Nanobody mutations against a Dehalococcoidia BON domain-containing protein

The target was the BON domain-containing protein from a Dehalococcoidia bacterium.

Target sequence: MLEVEIRVMGHVNRDWSNMFGDLAITHKMDGSTTLSGSVRDQSELRGVLSALADLGLDLISVNTKTKSNANILHEGGD

Starting nanobody, numbered sequentially along the chain: EVQLVESGGGLVQPGGSLRLSCTTSTSLSSINLVGWYRQAPGKQRELVASILRSGRSGYADSMKGRFTISRDNARNTVFLEMNNLTTEDTAVYYCNAVRHGPGGYLEEYWGQGTQVTVSS

All structures and binding outcomes here were computed, not measured.

L52->R + S54->E, both in the binder's CDR2, was predicted to make binding far worse. Binder L52 had rested against target M19, A51, D54 and L55, while binder S54 hydrogen-bonded to target D54. The mutant could not be placed reliably. A positive charge on a largely nonpolar patch and a carboxylate beside D54 were both plausible causes. The starting design remained the baseline.

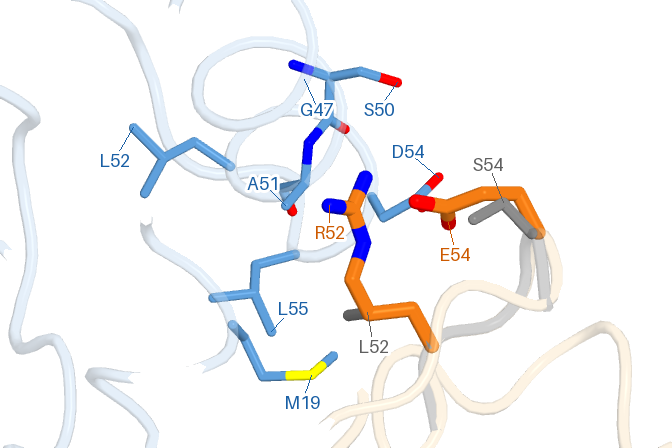
L52->R + S54->E laid onto the starting pose near target M19, A51, D54 and L55, with old side chains gray, new ones orange and target residues blue. These views use one predicted model apiece and draw its polar contacts as dashes; the text counts only contacts that most of the models share.

Introducing S50->N + H100->L raised predicted binding. In CDR2, binder N50 packed against target M19, which serine had only grazed. In CDR3, L100 stayed against target G56 but gave up histidine's hydrogen bond to its backbone. Binder R56 also reached M19, while framework Y37 lost its hydrogen bond to target D15 and L47 its packing there. Fuller coverage of the methionine may have outweighed these losses. Both mutations entered the baseline.

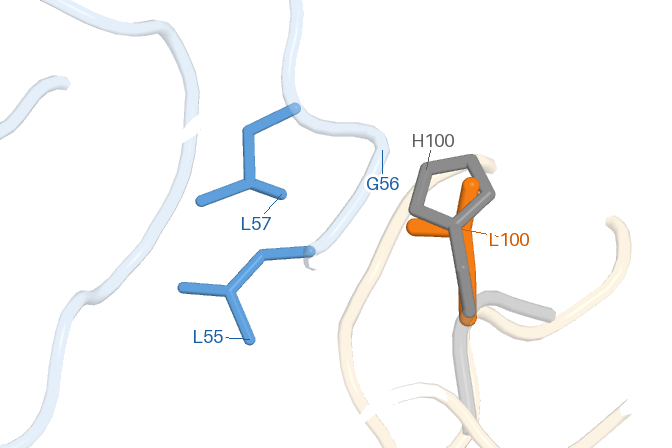
H100->L beside target L55, G56 and L57.

Engineered into this baseline, S57->H + L100->R loosened modelled binding. Binder position 57 in CDR2 only brushed target M19 with either side chain. R100 kept the packing on target G56, restored the backbone hydrogen bond and added a salt bridge to target D58. These gains did not explain the result, although exposed polar contacts often barely repay the cost of displacing water. The baseline was kept.

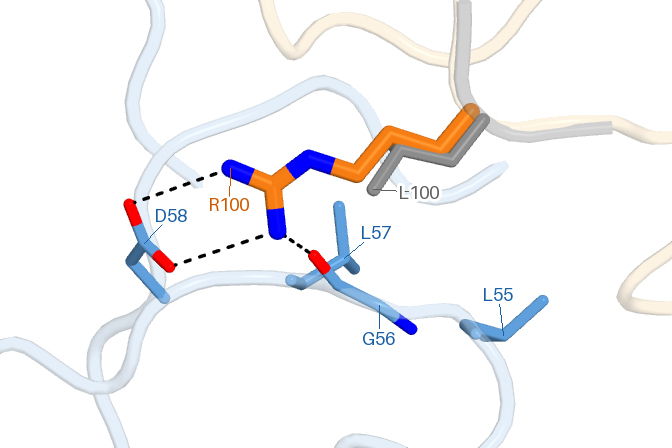
L100->R near target G56 and D58.

L52->Y + V98->Y was expected to lower affinity sharply. Binder L52 had covered the helical patch around target M19 and L55, and V98 in CDR3 had touched target W16. No dependable complex emerged with the tyrosines, suggesting that at least one site lacked room for a large ring. Neither mutation was retained.

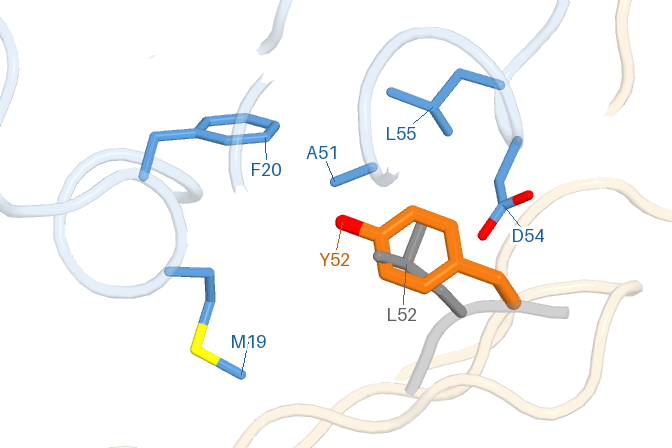
L52->Y among target M19, F20, A51, D54 and L55.

For N32->Y + Y59->Q, the computed verdict was much worse binding. In CDR1, binder Y32 lay against target L55 and G56 but lost asparagine's hydrogen bond to the target D54 backbone. Position 59 in CDR2 hardly met target N18 before or after. Binder L100 left G56, and binder D61 came close to the like-charged target D22. New contacts from binder E108 to target N13 and W16 apparently did not compensate, and the mutant was dropped.

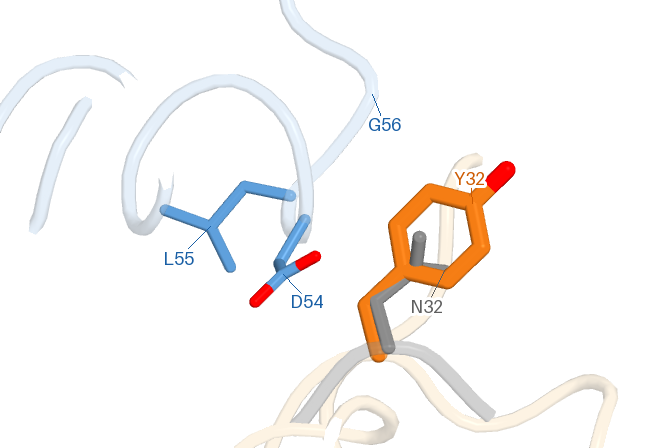
N32->Y beside target D54, L55 and G56.

G58->L + E108->Y made the nanobody a far poorer binder in the predictions. Binder L58 in CDR2 packed on target M19 and Y108 in CDR3 on target W16, where the earlier residues had made only glancing contact. Binder L33 also reached M19, but N50 and R56 lost their packing on it. The bulkier side chains may have displaced useful neighbors. The baseline stood.

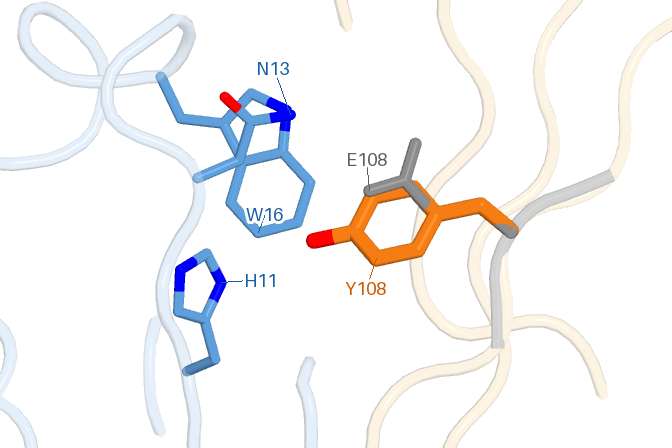
E108->Y near target H11, N13 and W16.

Introducing S54->L + L106->I greatly lowered predicted binding. Binder L54 packed on target D54 and hydrogen-bonded to it through the backbone, but had no hydroxyl to offer. In CDR3, L106 had spanned target W16, L55 and L57, whereas I106 reached only W16. Branching nearer the backbone may have cost it that reach. Binder R56 gained a hydrogen bond to the target M19 backbone, but the mutant was set aside.

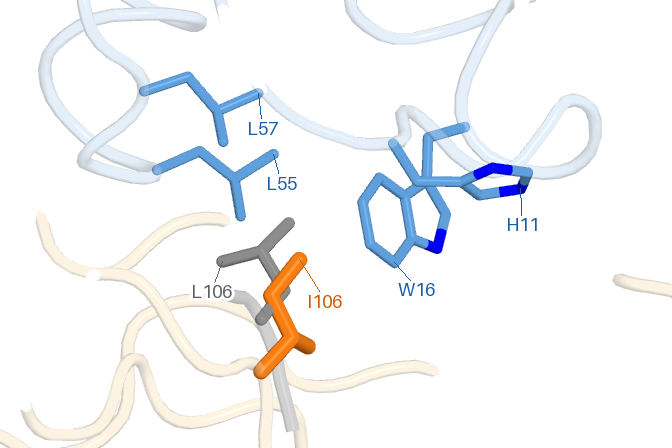
L106->I near target H11, W16, L55 and L57.

Placed in the baseline, L33->K + E108->D severely weakened modelled binding. Binder L33 in CDR1 had packed against target W16 and L55, while E108 only skirted target N13 and W16. The mutant had no trustworthy pose. Burying a lysine charge against those hydrophobic side chains seemed the likelier problem, though it was not tested alone. Both mutations were discarded.

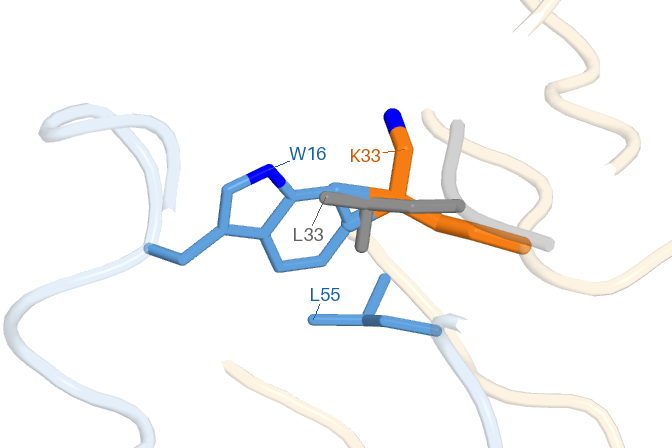
L33->K beside target W16 and L55.

N32->D + E108->Q was expected to reduce affinity heavily. Again the binding geometry was uncertain. The amide of binder N32 could donate a hydrogen bond to the target D54 backbone, whereas aspartate could not and would bring negative charge near an acidic residue. That seemed a likelier cause than changing the lightly engaged binder E108. The baseline did not change.

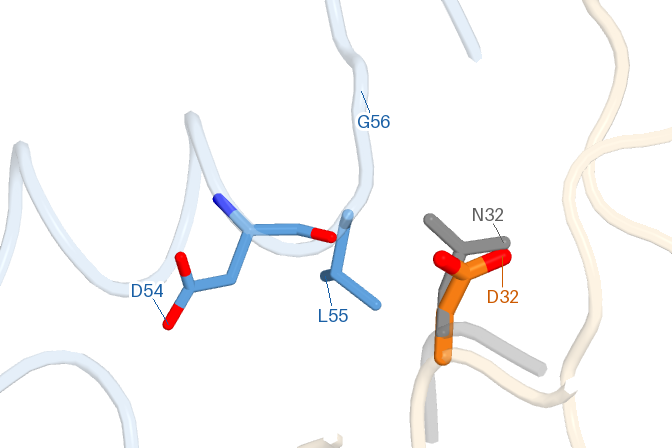
N32->D near target D54, L55 and G56.

The prediction for N50->E + L100->Y was substantially worse binding. Binder E50 touched target W16 as well as M19, putting a charge against nonpolar groups. Y100 moved from target G56 onto W16, L55 and L57 and hydrogen-bonded to the target H11 backbone. Despite some gains elsewhere, binder L106 lost W16 and L57, and binder N32 lost its hydrogen bond to target D54. The tyrosine appeared to compete for the space L106 had filled, and the mutant was not kept.

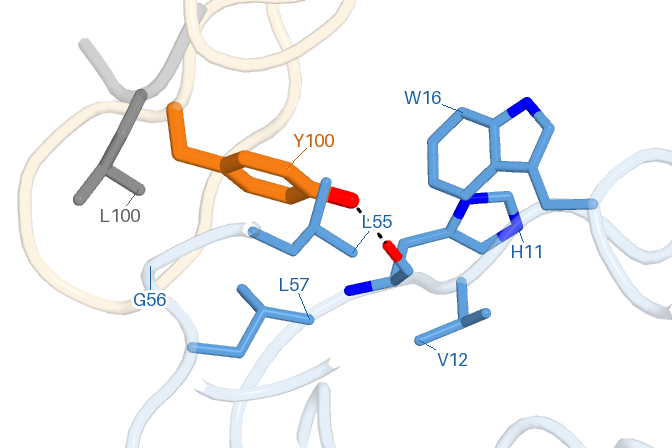
L100->Y among target H11, W16, L55, G56 and L57.

N32->L + L106->Y left the nanobody with far weaker computed binding. Binder L32 still touched target L55 but could not hydrogen-bond to the D54 backbone. Y106 kept target W16 but traded its packing on L55 and L57 for a hydrogen bond to the L55 backbone. Binder L100 lost target G56, while Y37 regained its bond to target D15. As with earlier mutants at 32 and 106, the original side chains seemed to fit better, and they stayed.

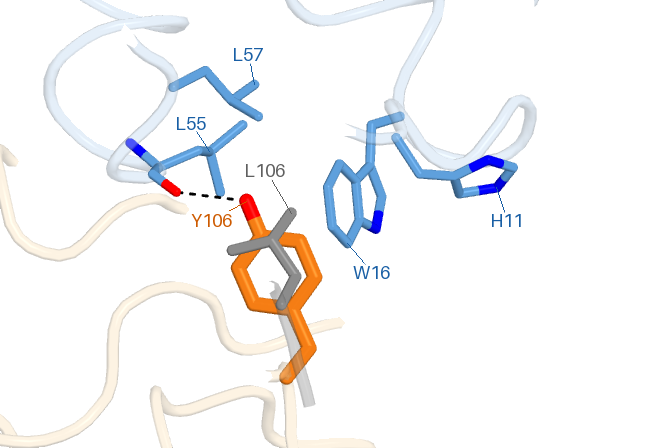
L106->Y near target H11, W16, L55 and L57.

Introducing G58->A + Y105->L improved predicted binding. Binder A58 packed on target N18 and M19, where glycine had scarcely reached M19. Position 105 in CDR3 had no lasting target contact with either residue. Binder E108 gained a hydrogen bond to target N13, N50 eased off M19, and R56 remained on it. A methyl group may have filled the gap without the crowding suspected for leucine, although an indirect effect of L105 remained possible. Both mutations joined the baseline.

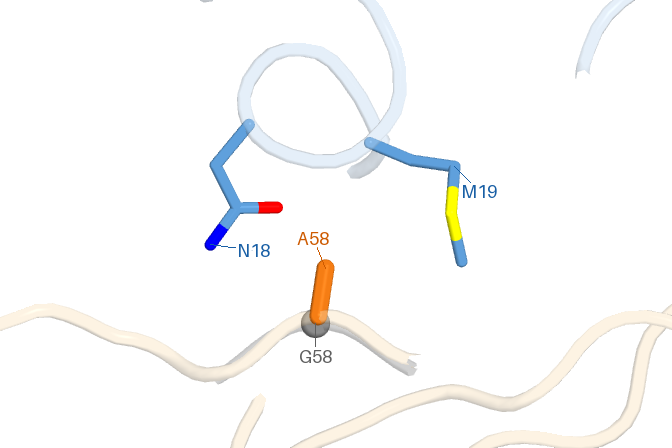
G58->A beside target N18 and M19.

Engineered into the updated baseline, G55->S + V98->A left modelled binding about the same. Binder position 55 in CDR2 made no consistent target contact either way, and A98 still packed on target W16, so a smaller side chain apparently sufficed there. Binder Y37, R56 and E108 added contacts to target D15, A51 and W16, respectively, without clear benefit. The mutations were not carried forward.

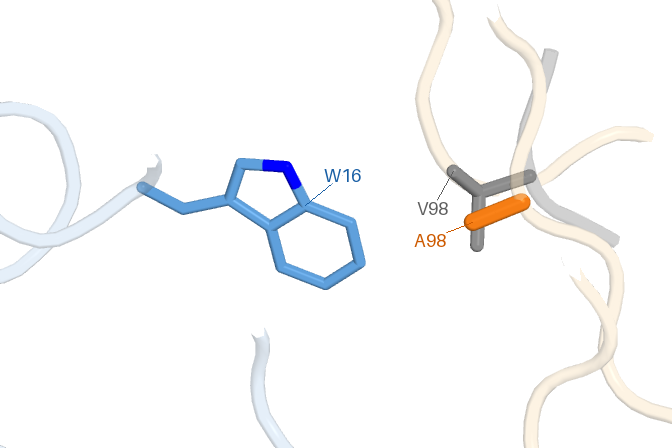
V98->A against target W16.

N50->D + L52->P was expected to cut affinity steeply. Binder N50 had only lightly touched target W16 and M19, but L52 had covered M19, A51, D54 and L55. No convincing pose was found. Proline could have removed that packing and distorted CDR2, while aspartate added charge beside a hydrophobic surface. The baseline was retained.

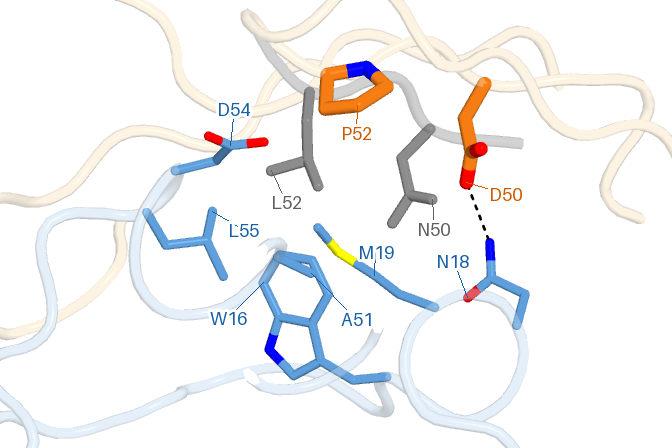
N50->D + L52->P near target W16, N18, M19, A51, D54 and L55.

For N50->S + A58->G, which restored the starting residues, the computed verdict was worse binding. Binder position 50 stayed marginal, and G58 lost alanine's packing on target N18 and M19. Binder R56 left M19, and Y37 lost a hydrogen bond to target W16, although Y37 and L47 gained contacts with target D15. Since L100 and L105 were still present, the result suggested that N50, A58 or both contributed in their own right. Both stayed in the baseline.

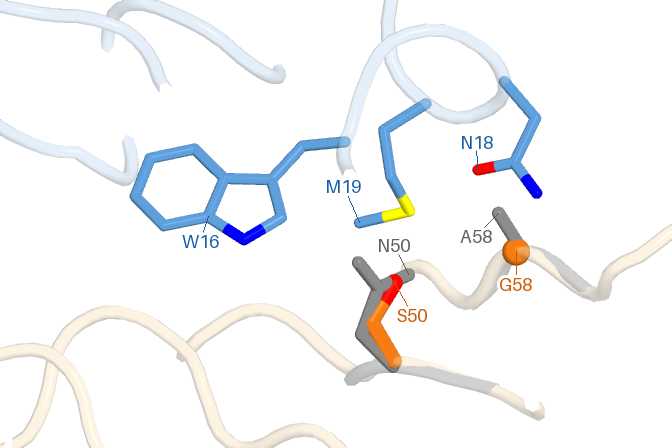
N50->S + A58->G near target W16, N18 and M19.

L33->F + Y59->F made predicted binding much worse. Binder F33 touched target W16 and L55 as leucine had, and F59 kept the backbone hydrogen bond to target N18. Binder N50 gained packing on target M19, but R56 lost it, and Y37 lost both its packing on target D15 and its hydrogen bond to W16. The larger ring at 33 may have shifted its neighbors. The mutant was dropped.

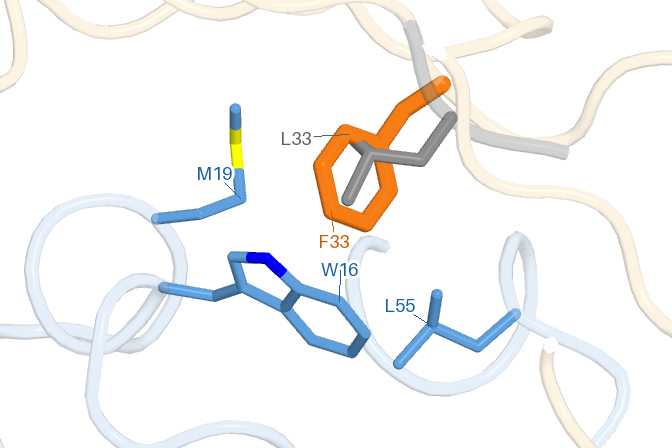
L33->F near target W16, M19 and L55.

Introducing L52->I + R56->I markedly lowered expected binding. Binder I52 kept target M19, A51 and D54 but missed L55. In CDR2, R56 had packed on target M19 and G47 and hydrogen-bonded to the G47 backbone, whereas the shorter, nonpolar I56 merely grazed M19. Binder N50 settled onto M19, but Y37 lost its bond to target W16. Reduced reach at either mutated position could explain the loss, and the baseline held.

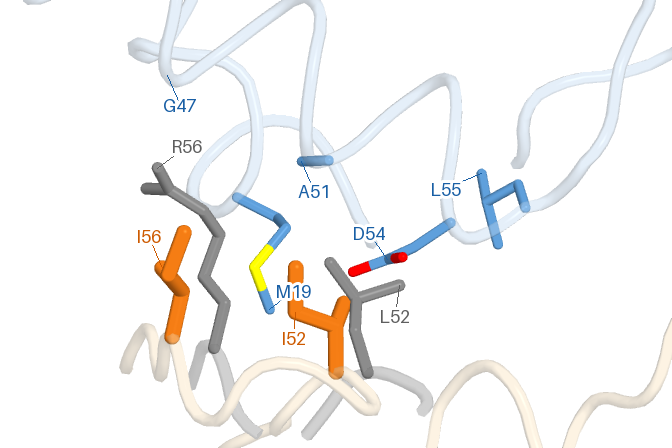
L52->I + R56->I near target M19, G47, A51, D54 and L55.

The best design overall carried S50->N + G58->A + H100->L + Y105->L. It had a confidently modelled interface and was predicted to bind better than the starting nanobody.

Final sequence: EVQLVESGGGLVQPGGSLRLSCTTSTSLSSINLVGWYRQAPGKQRELVANILRSGRSAYADSMKGRFTISRDNARNTVFLEMNNLTTEDTAVYYCNAVRLGPGGLLEEYWGQGTQVTVSS

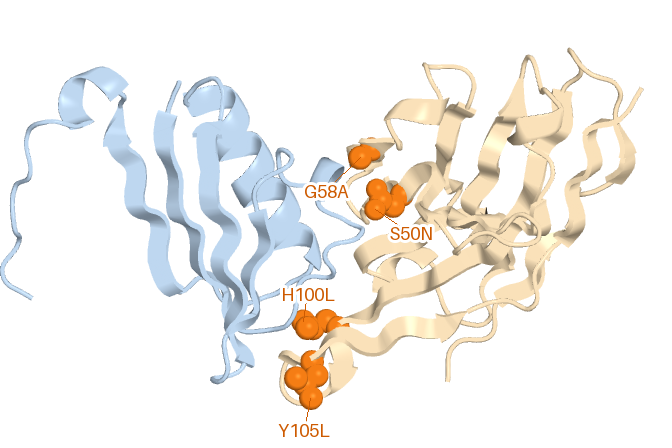
The final complex, with the target pale blue, the binder pale orange and side chains that differ from the start as orange spheres.

Overall, the predictions favored closely fitted coverage of target W16, M19, L55 and L57, with leucines at binder positions 33, 52 and 106. Around that core they favored an amide at binder 32 for the target D54 backbone, a small hydroxyl at binder 54 for the same aspartate, and arginine at binder 56 to reach target M19 and G47. Framework Y37 met target D15 and W16, while binder Y59 and E108 hydrogen-bonded to target N18 and N13. Modest side chains suited the remaining sites: asparagine at binder 50, alanine at 58, valine or alanine at 98, and leucine at 100.

The predictions disfavored new charges against the hydrophobic patch, larger side chains that displaced neighbors, and loss of the N32 hydrogen bond. Even swapping a core leucine for isoleucine cost modelled reach, and added contacts did not reliably improve predicted binding. Because every mutant carried a pair of mutations, these preferences for individual positions remained inferences.